# Shaping a Minibinder Against an Acinetobacter Antitoxin

The target was an MbcA/ParS/Xre antitoxin family protein from Acinetobacter, possibly a single domain of it, with the sequence: MQLQESELALVLDLSKAELSSIINQKELEPDTSAGKRAITLINIYQALFSLNSGDLSWMRQFINSPNKLLDQQIPRSLMQTEYGLSAVLRLLGRLQPH

The starting design was a minibinder of 67 residues: SKERKKKIKKLKEEIKIEKLLLKVAYKYAKSKKNRGDYREYYAIKKFIKKVEELIKKEEEELKRLEQ

A model of the two together, with the target as the first chain:
Amino acid sequence: MQLQESELALVLDLSKAELSSIINQKELEPDTSAGKRAITLINIYQALFSLNSGDLSWMRQFINSPNKLLDQQIPRSLMQTEYGLSAVLRLLGRLQPH
Amino acid sequence: SKERKKKIKKLKEEIKIEKLLLKVAYKYAKSKKNRGDYREYYAIKKFIKKVEELIKKEEEELKRLEQ
């Protein structure tokens, strides 16, 4: 997805300093608020890998493109909001083949 | 050059983020295995493998750029 560090901080609902601390030394536990958001992001990656056999170009295009099913919102931007991260995962769940 | 330096900086940042996600993924996978959710456990392990391969490729690219 090629997220910048500043974008990841918003996805995880962390300050830039908190994220830098976690990246460099501190572990991010799955049970924390930020950890749960990280798990959601991991599940988004999994869903994207499944949809197009892990084609990174397609994943970038999907994440960066306005999506009709998200009311023309861009998934990358929506993922940085309070409820948008879960909304993107729910969309990808609906798109999965059987 | 300036473009080479930007490429190196961006690639280093991408690798850091991917490694953070791997740390979380390892713990999450262990949790799913311990709960008997083996379907999700194997799905997470496939993700882990794909990201590990991606990091390896990116570290090789970084090494080439820094030479």

The site combined a hydrophobic surface, including the target's Leu8, Ile22, Ala38, Ile39, Leu41, Ile42, Tyr45 and Phe49, with polar residues such as Glu5, Glu27, Glu29 and Gln46. The binder's first helix laid Ile17, Leu20, Leu21, Val24 and Tyr28 against this surface, while its second helix contributed Ala43, Phe47 and Lys50. Each trial made one swap in the running best, which at first was the starting design. All structures and binding effects described here were predicted by computation, and none was measured.

## The first helix and the hydrophobic surface

The first trial changed binder alanine 25 to methionine and came out behind in the prediction. Ala25 had only grazed the target's Ile42, whereas Met25 rested against it. Fuller hydrophobic contact usually helps, so the contacts did not explain this loss.

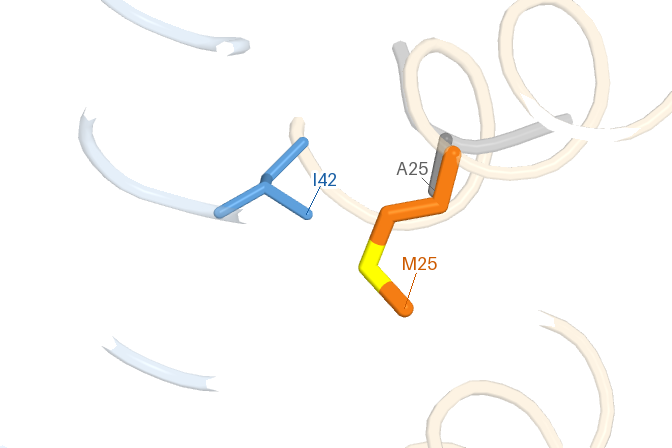
Alanine 25 to methionine beside target Ile42, with the old side chain in gray, the new one in orange and the target in blue. Throughout, dashed lines are the polar contacts of just the one model drawn; the text goes by what most predictions agree on, which may be fewer bonds.

Swapping lysine 27 to methionine was computed to be unfavorable. Lys27 had formed salt bridges with Glu27 and Glu29 in a target loop and leaned on its Pro30. Methionine touched the target's Glu27 and Leu28 but had no charge to pair with the acids. The lost salt bridges probably outweighed the new contacts made by the binder's Leu20 and Lys23.

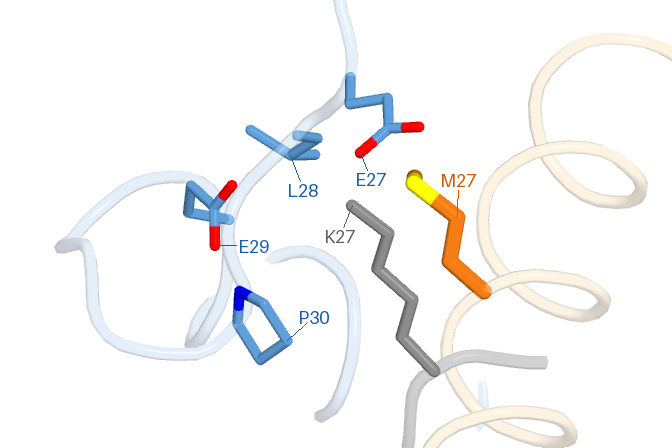
Lysine 27 to methionine, with target Glu27, Leu28, Glu29 and Pro30.

The change of glutamate 13 to histidine was predicted to be damaging. Glu13 had hydrogen-bonded to the backbone of the target's Glu5, at the price of bringing two negative charges together. Histidine stayed against Glu5 without either the bond or the repulsion, and on balance that exchange did not pay.

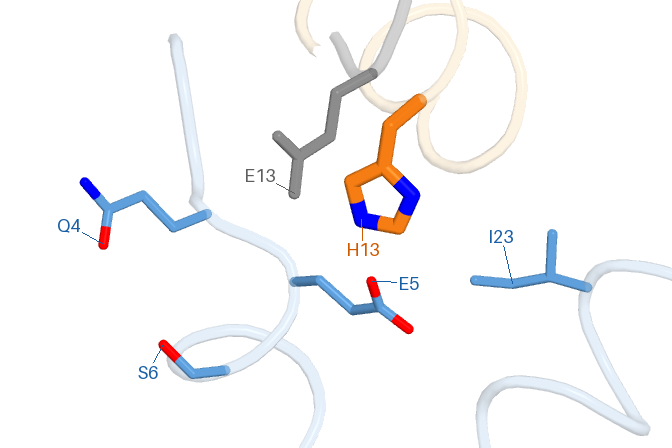
Glutamate 13 to histidine, near target Gln4, Glu5, Ser6 and Ile23.

With leucine 21 changed to valine, the design came out far behind in the prediction. Leu21 had reached from the first helix to the target's Leu41 and Tyr45, and the variant could not be placed reliably on the target. Valine is also hydrophobic, which suggested that the length or shape of leucine mattered here.

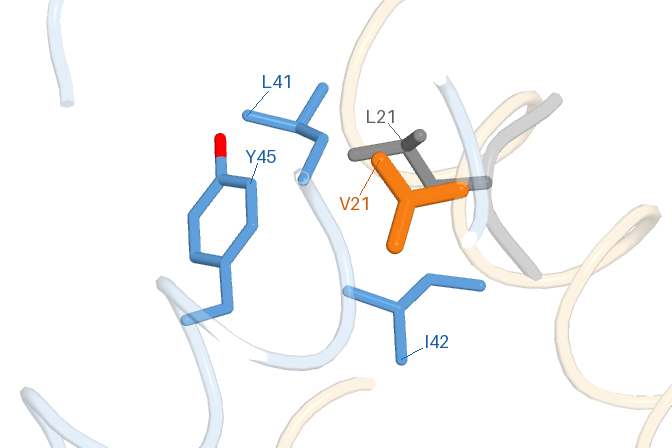
Leucine 21 to valine, with target Leu41, Ile42 and Tyr45.

The next trial, lysine 16 to tyrosine, was computed to be unfavorable. Lys16 had lain against the target's Ile23, but no dependable arrangement of the complex emerged with tyrosine. A rigid ring may have fitted poorly where a flexible, charged chain had been, although there were no new contacts to confirm this.

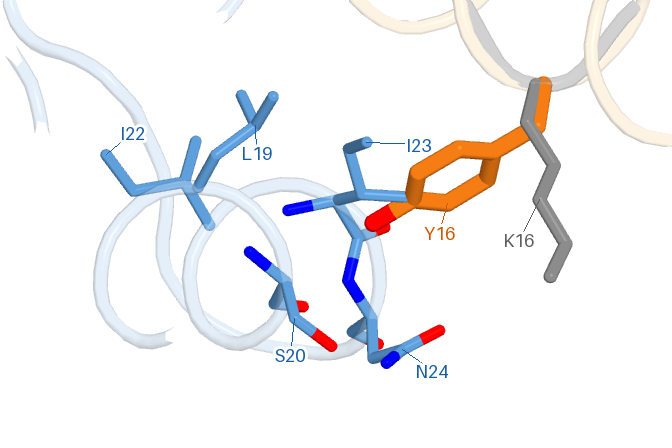
Lysine 16 to tyrosine, with the variant overlaid on the earlier design's pose near target Leu19, Ile22 and Ile23.

Changing valine 24 to methionine was predicted to be damaging. Val24 had sat among the target's Leu28, Ala38 and Ile42. Methionine kept Leu28 and Ala38 but traded Ile42 for the loop residue Pro30. A compact, branched side chain may have suited this meeting of target loop and helix better than a long, flexible one.

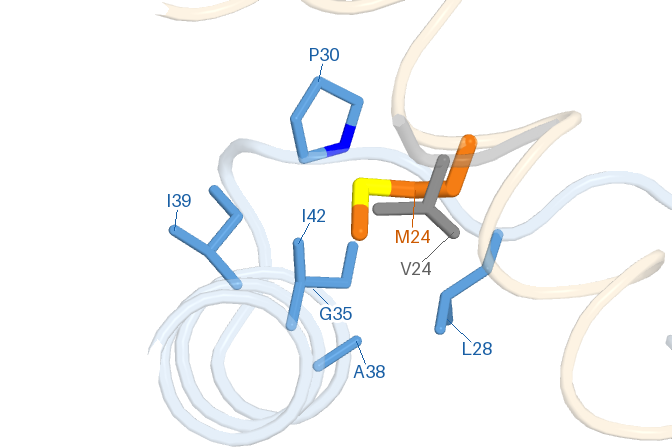
Valine 24 to methionine, among target Leu28, Pro30, Ala38 and Ile42.

The swap of leucine 20 to isoleucine came out behind in the prediction. The side chain left the target's Ile22 for Leu8 and Ile23, and the binder shifted. Despite some new contacts, binder Lys27 lost its salt bridge to target Glu27, while binder Lys16 and Val24 parted from target Ile23 and Ile42, respectively. Moving a branch point seemed enough to disturb interactions along the helix.

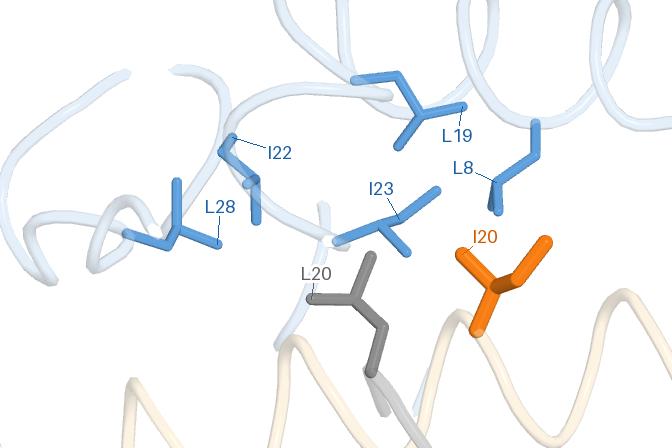
Leucine 20 to isoleucine, near target Leu8, Ile22 and Ile23.

## The target's amino-terminal segment and Gln46

Glutamate 13 to valine was predicted to be tolerated, leaving the running best unchanged. Valine lay against the target's Gln4 and Glu5, with neither the backbone hydrogen bond nor the charge repulsion of glutamate. That bond therefore appeared dispensable, and the earlier loss with histidine may have reflected the fit of its ring.

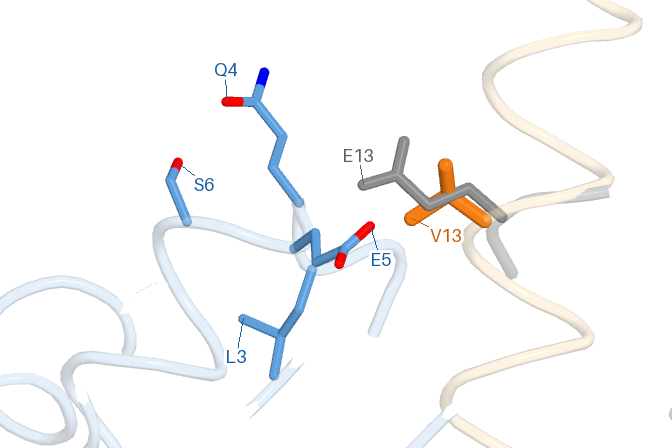
Glutamate 13 to valine, alongside target Leu3, Gln4, Glu5 and Ser6.

Shortening isoleucine 17 to valine came out about level in the prediction and was not kept. Valine retained the target's Leu8 and, as the binder repositioned, also met Leu3 and Gln4. Among other changes, binder Glu61 gained a salt bridge to target Arg60, while binder Lys16 left target Ile23. The gains and losses apparently balanced.

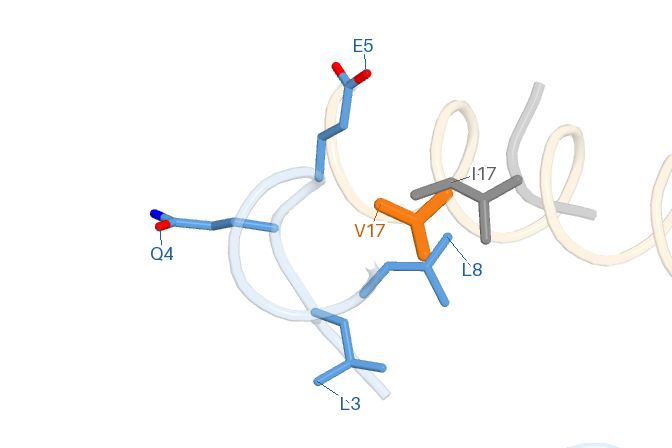
Isoleucine 17 to valine, with target Leu3, Gln4, Glu5 and Leu8.

Lysine 16 to arginine was computed to be unfavorable. Arginine gave up lysine's contact with the target's Ile23 and formed a salt bridge with its Glu5. That pairing looked attractive, so the contacts offered no clear explanation. Together with the tyrosine result, it suggested that this position disfavored end groups bulkier than that of lysine.

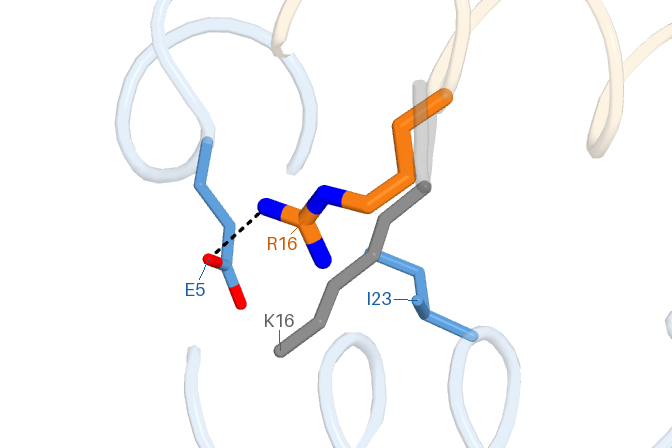
Lysine 16 to arginine, with target Glu5 and Ile23.

On the second helix, alanine 43 to serine was predicted to be tolerated, though it was not carried forward. The binder's backbone hydrogen bond to the target's Gln46 remained, and the serine hydroxyl added its own bond to that residue. It may have been worth little more than the bonds to water it replaced.

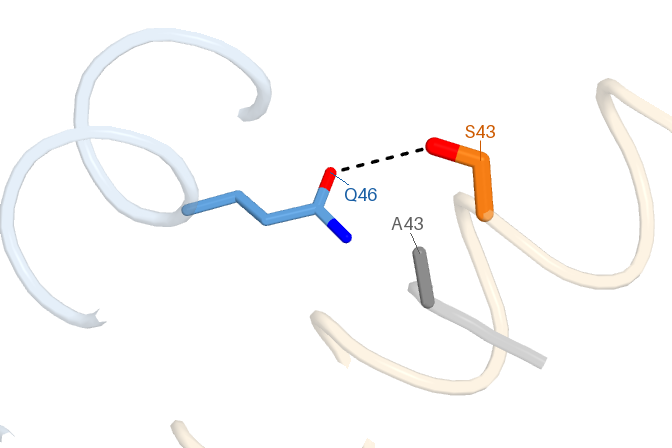
Alanine 43 to serine, beside target Gln46.

Back on the first helix, glutamate 14 to alanine was predicted to be advantageous, and this design became the running best. Both side chains lay against the target's Gln2, so the contacts did not account for the gain. Alanine's strong preference for helices, or the removal of a charge from the interface, could have contributed.

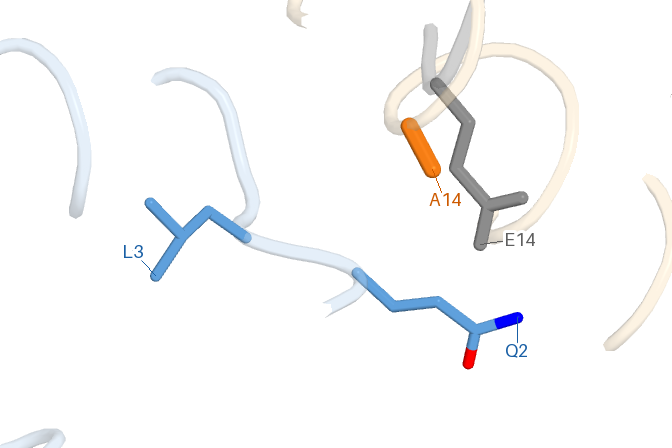
Glutamate 14 to alanine, beside target Gln2 and Leu3.

Taking the new alanine 14 to serine was computed to be roughly neutral, and alanine stayed. Contact with the target's Gln2 persisted. Since serine favors helices less than alanine does, small size or lack of charge seemed the likelier reason for the preceding gain.

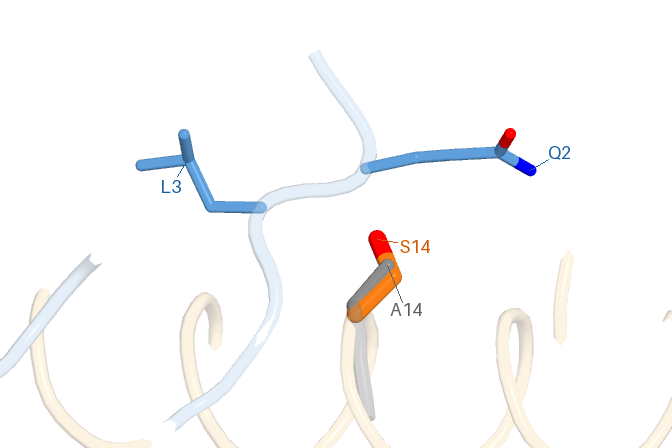
Alanine 14 to serine, beside target Gln2 and Leu3.

## Around the target's Ile42, Tyr45 and Phe49

Leucine 54 to arginine, on the second helix, was predicted to be severely damaging. Leu54 had made hydrophobic contact with the target's Leu56, whereas arginine only brushed Met1, Gln2 and Leu56. The first helix also suffered: binder Ala14 lost target Gln2, binder Leu21 lost target Tyr45, and the salt bridge that binder Lys16 made with target Glu5 in the running best disappeared. A long, charged side chain probably fitted this nonpolar spot badly.

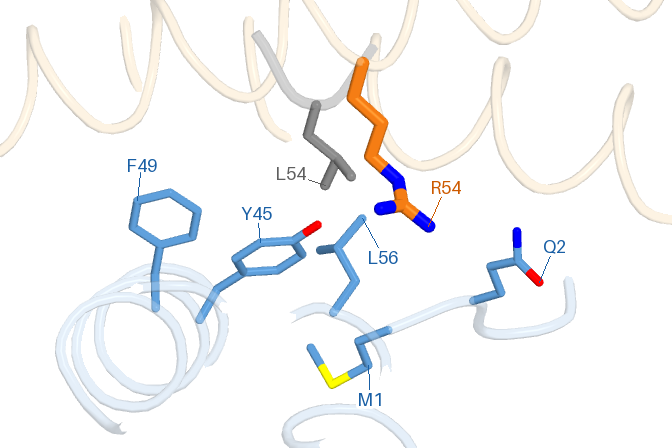
Leucine 54 to arginine, near target Met1, Gln2, Tyr45, Phe49 and Leu56.

The trial of leucine 21 to glycine came out far behind in the prediction. In the running best, Leu21 had nestled against the target's Leu41, Ile42 and Tyr45, and without its side chain the binder had no trustworthy placement. Glycine can also weaken a helix, but the similar result with valine pointed to lost hydrophobic reach as the shared cause.

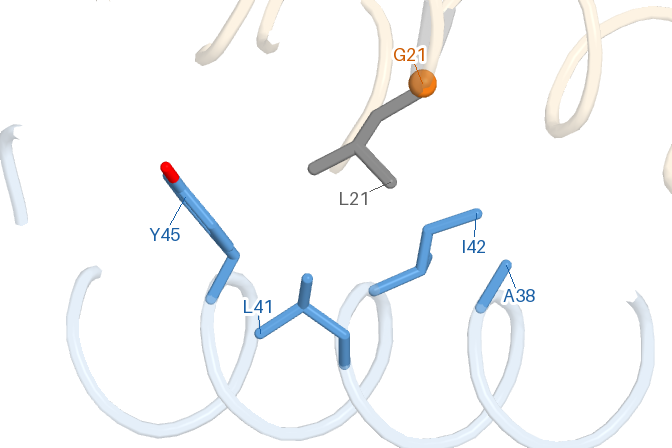
Leucine 21 to glycine, with the variant overlaid on the earlier design's pose near target Ala38, Leu41, Ile42 and Tyr45.

Phenylalanine 47 to tyrosine was computed to be strongly favorable and joined Ala14 in the running best. Phe47 had contacted the target's Ile42, Tyr45 and Phe49, whereas tyrosine lay against the polar Asn43 and Gln46. Contacts on the first helix changed too, with binder Glu18 meeting target Tyr45 and binder Leu21 meeting target Ala38, while the binder's Lys16, Leu20 and Val24 gave up some packing. A ring with a polar group may have suited the target's amides, though the wider rearrangement could also have helped.

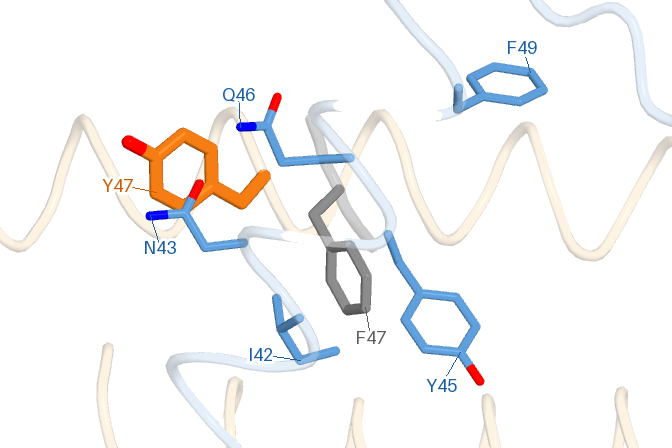
Phenylalanine 47 to tyrosine, among target Ile42, Asn43, Tyr45, Gln46 and Phe49.

Changing glutamate 40 to glutamine, also on the second helix, was predicted to be highly damaging. Neither residue made lasting contact with the target, yet the binder moved. Its Lys16, Leu20 and Val24 recovered their earlier packing, while its Glu18, Leu21 and Val24 lost the target's Tyr45, Ile42 and Pro30, respectively. Direct contacts could not explain the loss, and the charge may have helped to maintain the binder's own shape.

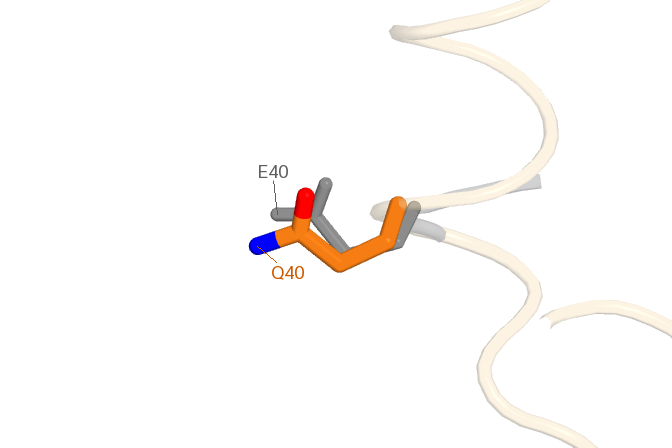
Glutamate 40 to glutamine, with the old binder overlaid on the new pose and no target residue near enough to draw.

Lysine 50 to tryptophan came out about even in the prediction, so lysine was retained. Lys50 had rested on the target's Gln46, whereas tryptophan spread over Phe49, Gly54, Leu56 and Met59 and hydrogen-bonded to the Gly54 backbone. The binder shifted, however, and its Glu18 lost target Tyr45 while its Leu21 lost target Ala38 and Ile42. Those losses may have cancelled the benefit of the larger ring.

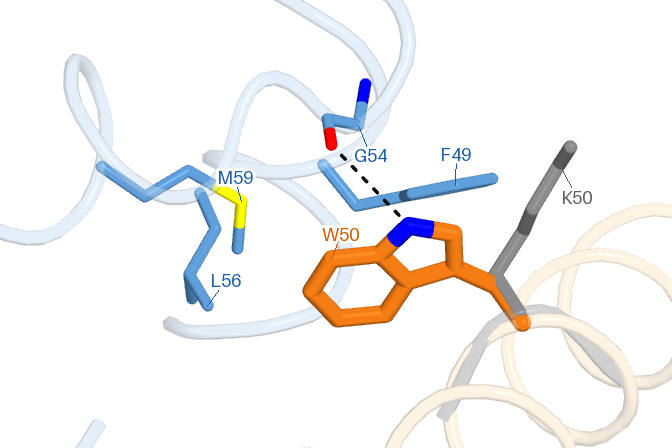
Lysine 50 to tryptophan, with the old binder overlaid on the new pose near target Phe49, Gly54, Leu56 and Met59.

The swap of tyrosine 47 to histidine came out ahead in the prediction and was kept. Where tyrosine had simply lain against the target's Asn43 and Gln46, histidine hydrogen-bonded to both while still resting on Gln46. Binder Leu22 also gained contact with target Ile42. The smaller ring, whose nitrogens can donate or accept hydrogen bonds, probably matched these amides more closely.

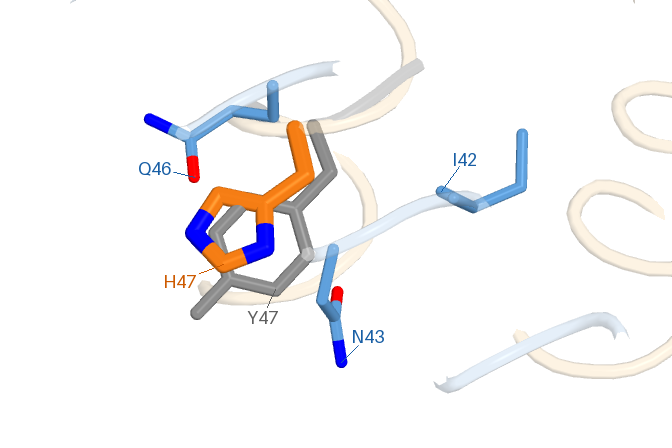
Tyrosine 47 to histidine, with target Ile42, Asn43 and Gln46.

## The interface as a whole

The best design overall carried two swaps relative to the start, glutamate 14 to alanine and phenylalanine 47 to histidine, the latter reached by way of tyrosine. It came out far ahead of the starting design in the prediction, with a confidently modelled interface.

Its sequence was: SKERKKKIKKLKEAIKIEKLLLKVAYKYAKSKKNRGDYREYYAIKKHIKKVEELIKKEEEELKRLEQ

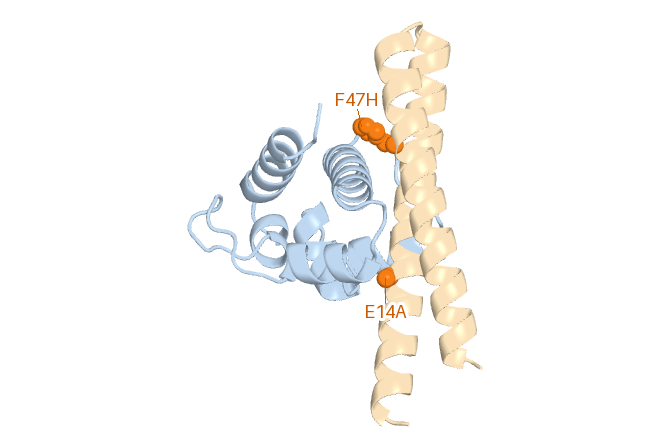
The whole final complex, with the target in pale blue, the binder in pale orange and the changed side chains, Ala14 and His47, as orange spheres.

The predictions favored a binder with a hydrophobic center and well-matched polar edges. In the center, they called for leucine at binder position 21 against the target's Leu41, Ile42 and Tyr45, supported by leucine at 20, a compact valine at 24 and alanine at 25. Either isoleucine or valine served at 17. On the second helix, they favored leucine at 54, which ended against the target's Tyr45, Phe49 and Met59.

At the edges, the predictions preferred a polar ring at binder position 47, best of all histidine, facing the target's Asn43 and Gln46. They also favored lysine at 27 to pair with the target's Glu27 and Glu29, lysine at 16, and a small, uncharged residue at 14 beside the target's Gln2. The changes most to be avoided, by their computed effects, were shortening binder Leu21, placing arginine at 54 and replacing binder Glu40 with glutamine, even though that residue made no steady contact with the target. Extra bulk at binder positions 16, 24, 25 and 50 brought no predicted benefit, even where it created new contacts.